# Mutating an antibody Fv against a mycobacterial DUF732 protein

The target was a DUF732 domain-containing protein from Mycobacteriaceae, possibly a single domain of it. Its binding site spanned helices and adjoining loops, mixing nonpolar side chains with acidic ones.

Target sequence: MSDADSGRVAFIGTLDLFDVPYGSEDGAVQQAKGLCLWYEVNDTFFEMGAAQLLKENPEFTPEDAGHFAGAATAIYCPEHGPKGGG

Starting Fv: VH: QVQLQESGPGLVKPSETLSLTCTVSGGSISGYSWSWIRQPPGKGLEWIGYIRGSGSTKYNPSLKSRVTISVDTAKNQFSLNLNSVTAADTAVYYCARSKMKEDSSGIAYREGDVWGQGTPVTVSS VL: DIVMTQSPLSLPVTPGEPASMSCRSSQSLVLIKGLSALDWYLQKPGQSPQLLIYLASNRFSGVSDRFSGSGSGTNFTLKISRVEAEDVGVYYCMQRLSLPRTFGPGTKVDIK

The two are predicted to dock like this:
Amino acid sequence: MSDADSGRVAFIGTLDLFDVPYGSEDGAVQQAKGLCLWYEVNDTFFEMGAAQLLKENPEFTPEDAGHFAGAATAIYCPEHGPKGGG
Amino acid sequence: QVQLQESGPGLVKPSETLSLTCTVSGGSISGYSWSWIRQPPGKGLEWIGYIRGSGSTKYNPSLKSRVTISVDTAKNQFSLNLNSVTAADTAVYYCARSKMKEDSSGIAYREGDVWGQGTPVTVSS
Amino acid sequence: DIVMTQSPLSLPVTPGEPASMSCRSSQSLVLIKGLSALDWYLQKPGQSPQLLIYLASNRFSGVSDRFSGSGSGTNFTLKISRVEAEDVGVYYCMQRLSLPRTFGPGTKVDIK
């Protein structure tokens, strides 16, 4: 299993652990990568990315958005993760 | 305090549809994941799928072509339909609630996991 | 699908003594932050399953501190420090890393 495959498994597994809704696995991975780009473009702290996800995904609860952003940053852009790095 | 109770016919003929309902009392159906799990006689447990209060579903790929899970928030119920049953679908069917949360320190924990008592279903001609 | 295996399948025990059982997965269950997506359930005779341990090592609310879980990745252990008569039943591990959720075959704990 490649490192990219392992990251994807850990990301999707974390969404499934918290029952975060998503359409397809591929779609969720692309959304995570898009969030990482959004953080770079907007140069902002973790909670703003979670708030953006909540706006973009009306089926999310605030907890879903936090879990999604946490999993996405942990795998695809750790420098944008919660706490410790802001 | 939250209780789940399965209901439905105990006997279903081959090729017909198995329909079960889980009634939730003592709590709201929204905000949680609601699962169906089954256990064939004398055997282990098989996850069928889940639904959230919003209607979002995930199914076991082995059953996906035959299974539908639905929710009726007004009645505080969720349901299982399994089409085209065979003897292999004979089992005790459980409904269950689960939730994984995080505390203010970011530590994950389970809240409010509960199972129904189970309802036996036999598929026989 | 992730295959879960358990050993022993049958575990005769003596009340007051410790007991231990294992669970293995066909692939790593590691999530973010090193968490392992592994739950343990007990199904007592004639009852539905009840959650004991989640994320490999955390006791669910109300579960006796006689139960402890350990392990990570693919190899997990459930221990009972002092077996009581009420501990009789079948212990299942379940992975929550991926869908479908899959259970092990169970370890049946009986009094000798």

HC and LC denote the binder's heavy and light chains, numbered sequentially along each sequence shown; residues without a chain label belong to the target. All structures and binding outcomes here were predictions, with no experimental measurements behind them. Each candidate was built from, and compared with, the best design so far.

## LC p.Arg96Trp

LC p.Arg96Trp brought a large predicted loss. The arginine, in CDR-L3, had only grazed Gly13 and Leu17, and with tryptophan the complex could not be modelled reliably. A rigid indole may have been too bulky there.

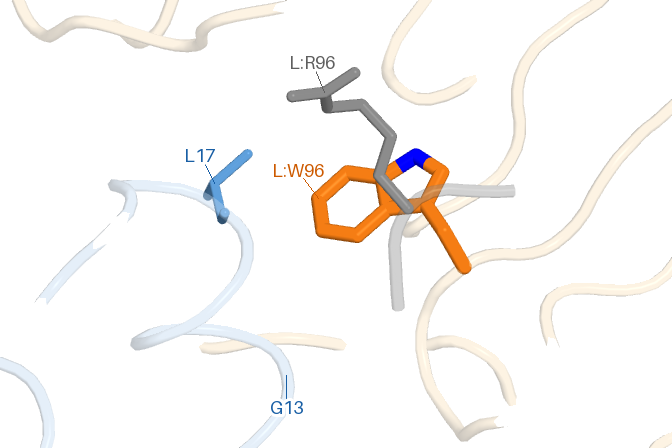
LC p.Arg96Trp near Gly13 and Leu17, with the old side chain gray, the new one orange and target residues blue. The close-ups each come from a single predicted structure, whose polar contacts are dashed; the text goes by what most predictions agree on, which may be fewer bonds.

## HC p.Lys58Phe

HC p.Lys58Phe was computed to be unfavorable. This CDR-H2 lysine had rested against Tyr22 and hydrogen-bonded to the backbone of Tyr22 and Gly23. Phenylalanine's ring cannot donate such bonds, which may explain why no dependable binding mode emerged.

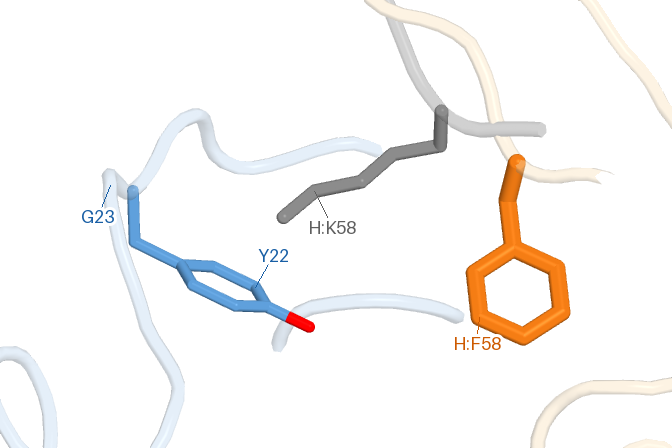
HC p.Lys58Phe beside Tyr22 and Gly23.

## LC p.Leu31Val + LC p.Leu55Gln + LC p.Arg101Lys

This candidate was far less likely to bind, by the model. Both leucines had covered Leu17, LC Leu31 also met Gly13, and LC Arg101 had hydrogen-bonded to the Asp16 backbone. The new arrangement was uncertain. Shorter or more polar side chains plausibly covered Leu17 less well, but no mutation was tested alone.

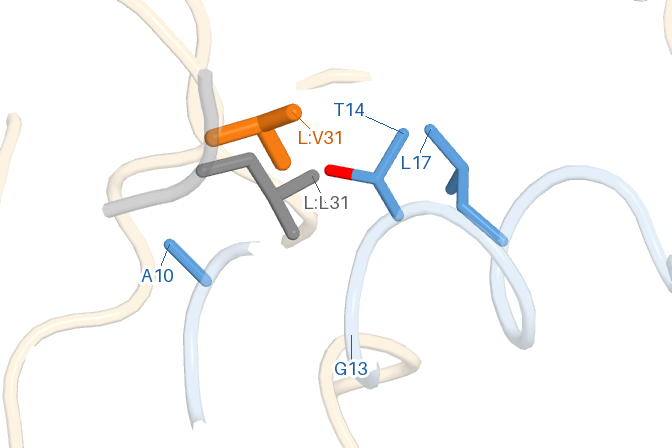
LC p.Leu31Val, overlaid on the earlier pose, near Gly13 and Leu17.

## HC p.Glu102Phe + LC p.Ile32Leu + LC p.Arg101His

These mutations came out far behind in the prediction. HC Glu102 had lain against Phe18 and His67, LC Ile32 against Thr14, Ala74 and Ile75, and LC Arg101 against Asp16. With three contact points altered and no trustworthy complex, the cause remained unresolved.

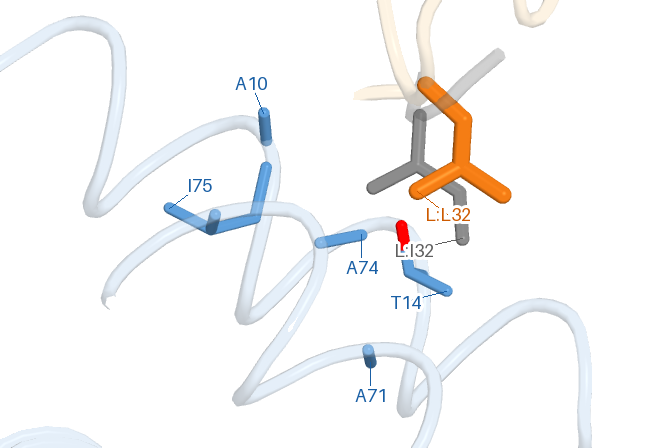
LC p.Ile32Leu near Thr14, Ala74 and Ile75.

## HC p.Arg52Phe

HC p.Arg52Phe was predicted to be harmless, though it offered no gain and was not kept. Arginine, in CDR-H2, had touched Pro21, hydrogen-bonded to the Asp19 backbone and formed a salt bridge with Asp64. Phenylalanine instead lay along Asp19, Val20 and Pro21, apparently compensating for the lost polar bonds with nonpolar contact.

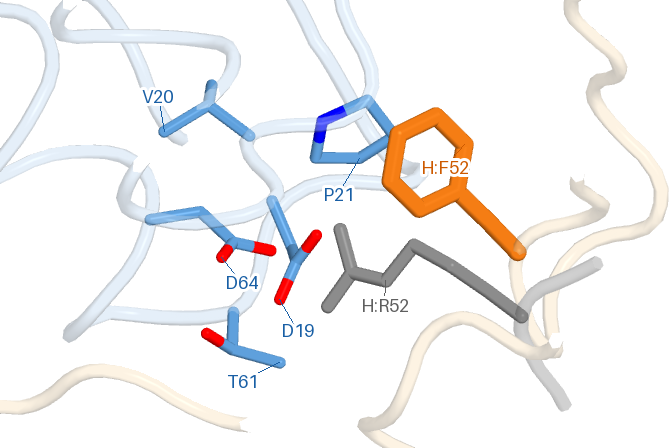
HC p.Arg52Phe near Asp19, Val20, Pro21 and Asp64.

## LC p.Leu97Gly

LC p.Leu97Gly brought a large predicted gain and was carried forward. The CDR-L3 leucine had leaned on Val9, whereas glycine merely brushed Gly13 and Asp16. Elsewhere, the LC Ile32 backbone gained a hydrogen bond to Thr14. Removing the side chain may have let the light chain settle better against the helix.

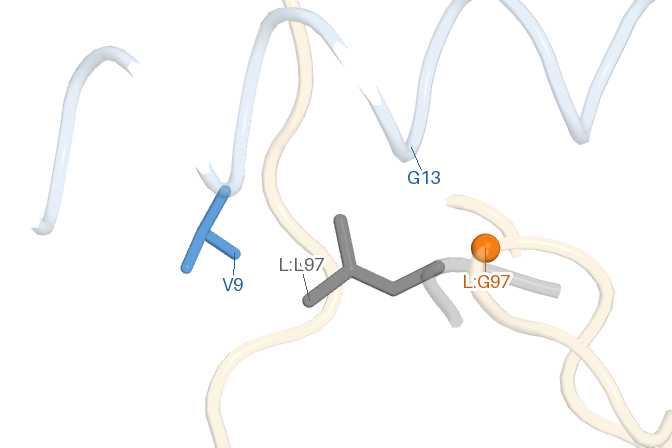
LC p.Leu97Gly near Val9 and Gly13.

## HC p.Arg52His + HC p.Met100Arg + LC p.Gly97Ser

The combination was computed to be strongly unfavorable and yielded no reliable complex. It replaced the arginine bonded to Asp19 and Asp64, introduced charge where HC Met100 had covered Leu17 and Phe18, and restored a side chain at LC position 97. Charge on that nonpolar patch was a plausible but untested cause.

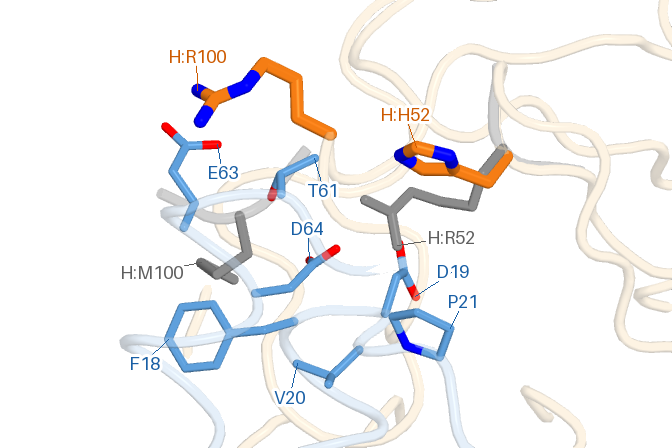
HC p.Met100Arg + HC p.Arg52His, overlaid on the earlier pose, near Phe18, Asp19 and Asp64.

## LC p.Ile32Asn

LC p.Ile32Asn was predicted to be harmful. The CDR-L1 isoleucine had contacted Thr14, Ala71, Ala74 and Ile75. Asparagine still hydrogen-bonded to Thr14 and met Ile75, but lost the alanines. An amide probably suited this largely nonpolar surface poorly, and gains elsewhere, including a salt bridge from HC Lys101 to Glu63, did not compensate.

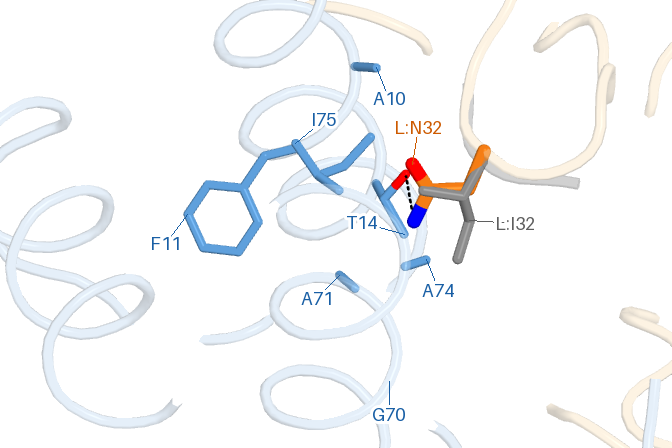
LC p.Ile32Asn near Thr14, Ala71, Ala74 and Ile75.

## LC p.Arg96Lys + LC p.Ser98Arg + LC p.Arg101Asp

A large predicted loss followed these CDR-L3 mutations. LC Arg96 and LC Ser98 had made only light contacts around Asp16, but LC Arg101 had bonded to its backbone and formed a salt bridge with Asp19. Aspartate there could repel both acids, although this candidate's uncertain structure and other mutations prevented a firm assignment.

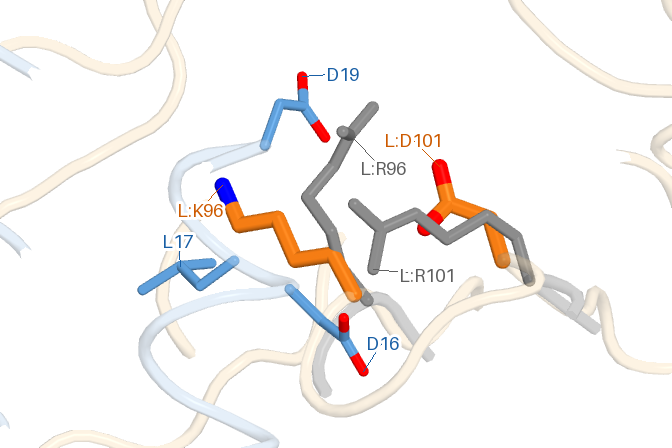
LC p.Arg96Lys + LC p.Arg101Asp, overlaid on the earlier pose, near Asp16, Leu17 and Asp19.

## HC p.Arg52Gly + HC p.Ala108Gly + LC p.Leu35Met

This candidate came out behind in the prediction. HC Gly52 gave up the bonds to Asp19 and Asp64 without supplying a substitute surface, as phenylalanine had. HC Gly108 retained little of alanine's contact with Phe18. These losses presumably outweighed the fuller contacts of LC Met35 with Leu17 and HC Ser56 with Pro21.

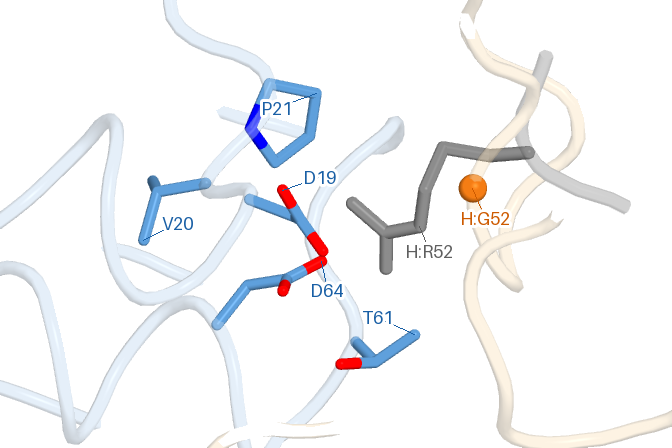
HC p.Arg52Gly near Asp19, Pro21 and Asp64.

## HC p.Tyr50Trp

With HC p.Tyr50Trp, the Fv was more likely to bind, by the model, and this became the best design so far. The CDR-H2 tyrosine had rested on Asp19; tryptophan also hydrogen-bonded to it and reached Pro21. The indole's broad face and NH donor seemed suited to this loop. Elsewhere, new contacts included a hydrogen bond from LC Arg96 to the Leu17 backbone.

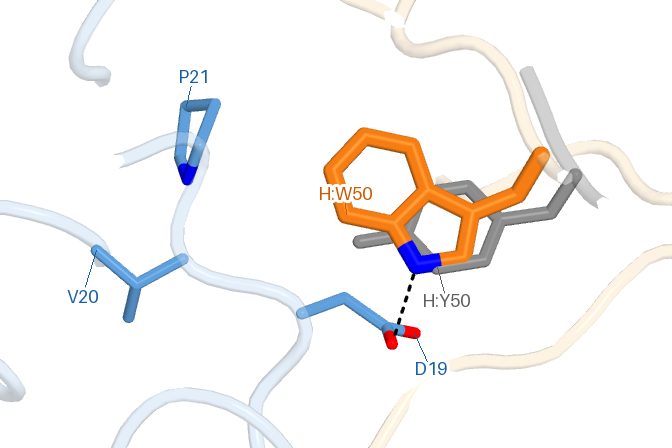
HC p.Tyr50Trp beside Asp19, Val20 and Pro21.

## HC p.Ser56Pro + HC p.Ser98Gly + LC p.Gly97Asp

These mutations were predicted to be very harmful. The original residues had only skimmed the target: HC Ser56 at Pro21 and Glu59, HC Ser98 at Asp19, and LC Gly97 at Gly13 and Asp16. No credible pose resulted. Altered loop flexibility or a new acid near Asp16 could have been responsible.

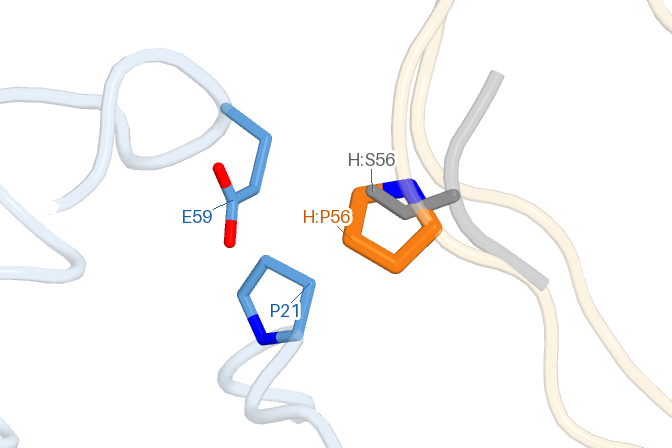
HC p.Ser56Pro, overlaid on the earlier pose, near Pro21 and Glu59.

## HC p.Ser54Gly

HC p.Ser54Gly left the prediction essentially unchanged and was not retained. The CDR-H2 serine had grazed Glu59, and glycine made no lasting contact, suggesting that this peripheral side chain contributed little.

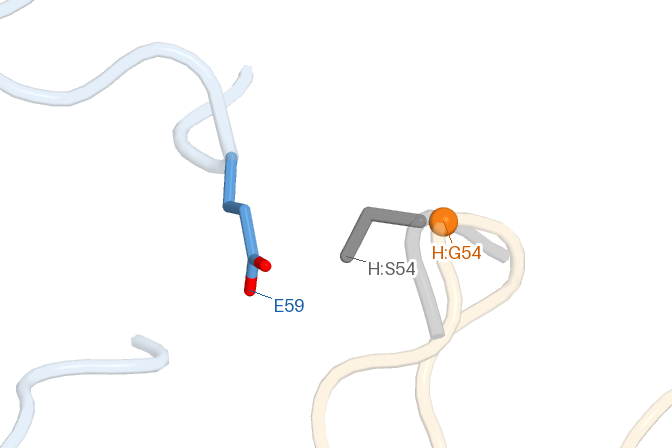
HC p.Ser54Gly near Glu59.

## LC p.Leu35Ile

LC p.Leu35Ile was computed to be neutral and was likewise set aside. Both isomers, in CDR-L1, only just reached Leu17, so moving the branch point evidently added no useful surface.

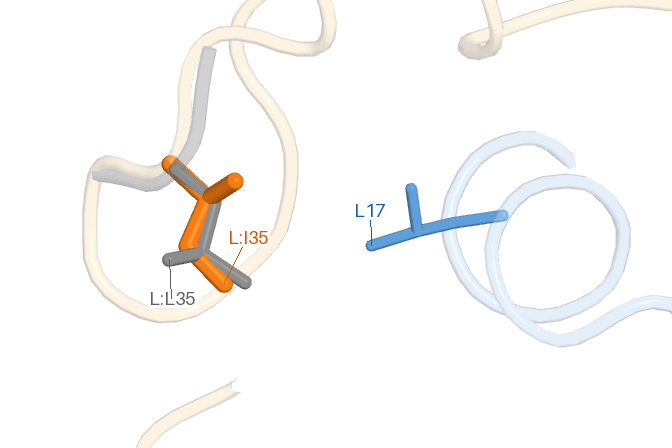
LC p.Leu35Ile near Leu17.

## HC p.Ser33Ala + HC p.Glu102Met + LC p.Leu35Trp

This candidate came out ahead in the prediction, and all three mutations were kept. HC Ala33 stayed against Asp19 without serine's hydrogen bond. HC Met102 retained Phe18 and His67 and added Gly86. LC Trp35 covered Leu17 and Phe18, which leucine had not, while HC Ala108 lost contact with Phe18. More nonpolar cover and less negative charge may have helped, but no mutation could be credited individually.

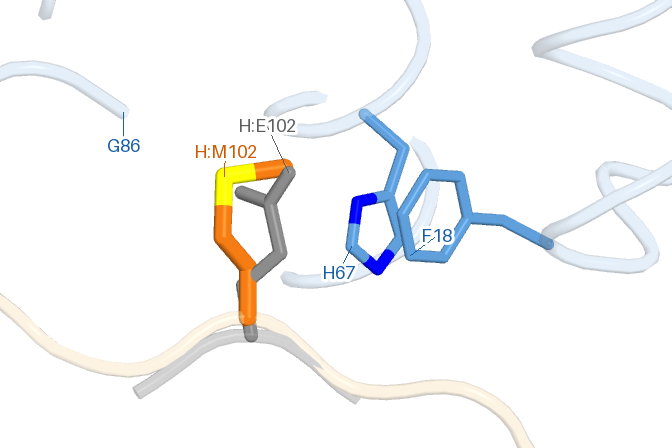
HC p.Glu102Met near Phe18, His67 and Gly86.

## The resulting design

The best design overall carried HC p.Ser33Ala + HC p.Tyr50Trp + HC p.Glu102Met + LC p.Leu35Trp + LC p.Leu97Gly. It was far more likely to bind than the starting Fv, by the model, and its interface was predicted with confidence.

Final Fv: VH: QVQLQESGPGLVKPSETLSLTCTVSGGSISGYAWSWIRQPPGKGLEWIGWIRGSGSTKYNPSLKSRVTISVDTAKNQFSLNLNSVTAADTAVYYCARSKMKMDSSGIAYREGDVWGQGTPVTVSS VL: DIVMTQSPLSLPVTPGEPASMSCRSSQSLVLIKGWSALDWYLQKPGQSPQLLIYLASNRFSGVSDRFSGSGSGTNFTLKISRVEAEDVGVYYCMQRGSLPRTFGPGTKVDIK

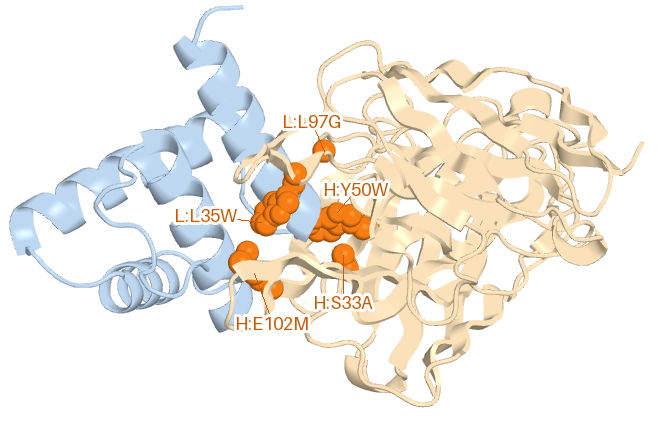
The final complex, with the target pale blue, the binder pale orange and side chains differing from the start as orange spheres.

## What the target wanted

The predictions favored nonpolar cover for Leu17 and Phe18, supplied by HC Met100, HC Met102, LC Leu31, LC Trp35 and LC Leu55, and an aliphatic LC Ile32 against Thr14, Ala74 and Ile75. Around these, they favored hydrogen-bond donors and positive charge: HC Trp50, LC Arg96 and LC Arg101 at Asp19, HC Lys58 at the Tyr22 and Gly23 backbone, and HC Lys99 at Glu63. HC position 52 accepted either arginine, reaching Asp64, or phenylalanine, lying against Pro21. LC position 97 did best with glycine.

The clearest mutations to avoid were tryptophan at LC position 96, phenylalanine at HC position 58 and asparagine at LC position 32. Replacing LC Arg101 or LC Gly97, or adding acids near Asp16 and Asp19, also accompanied predicted losses, though only in combination with other mutations.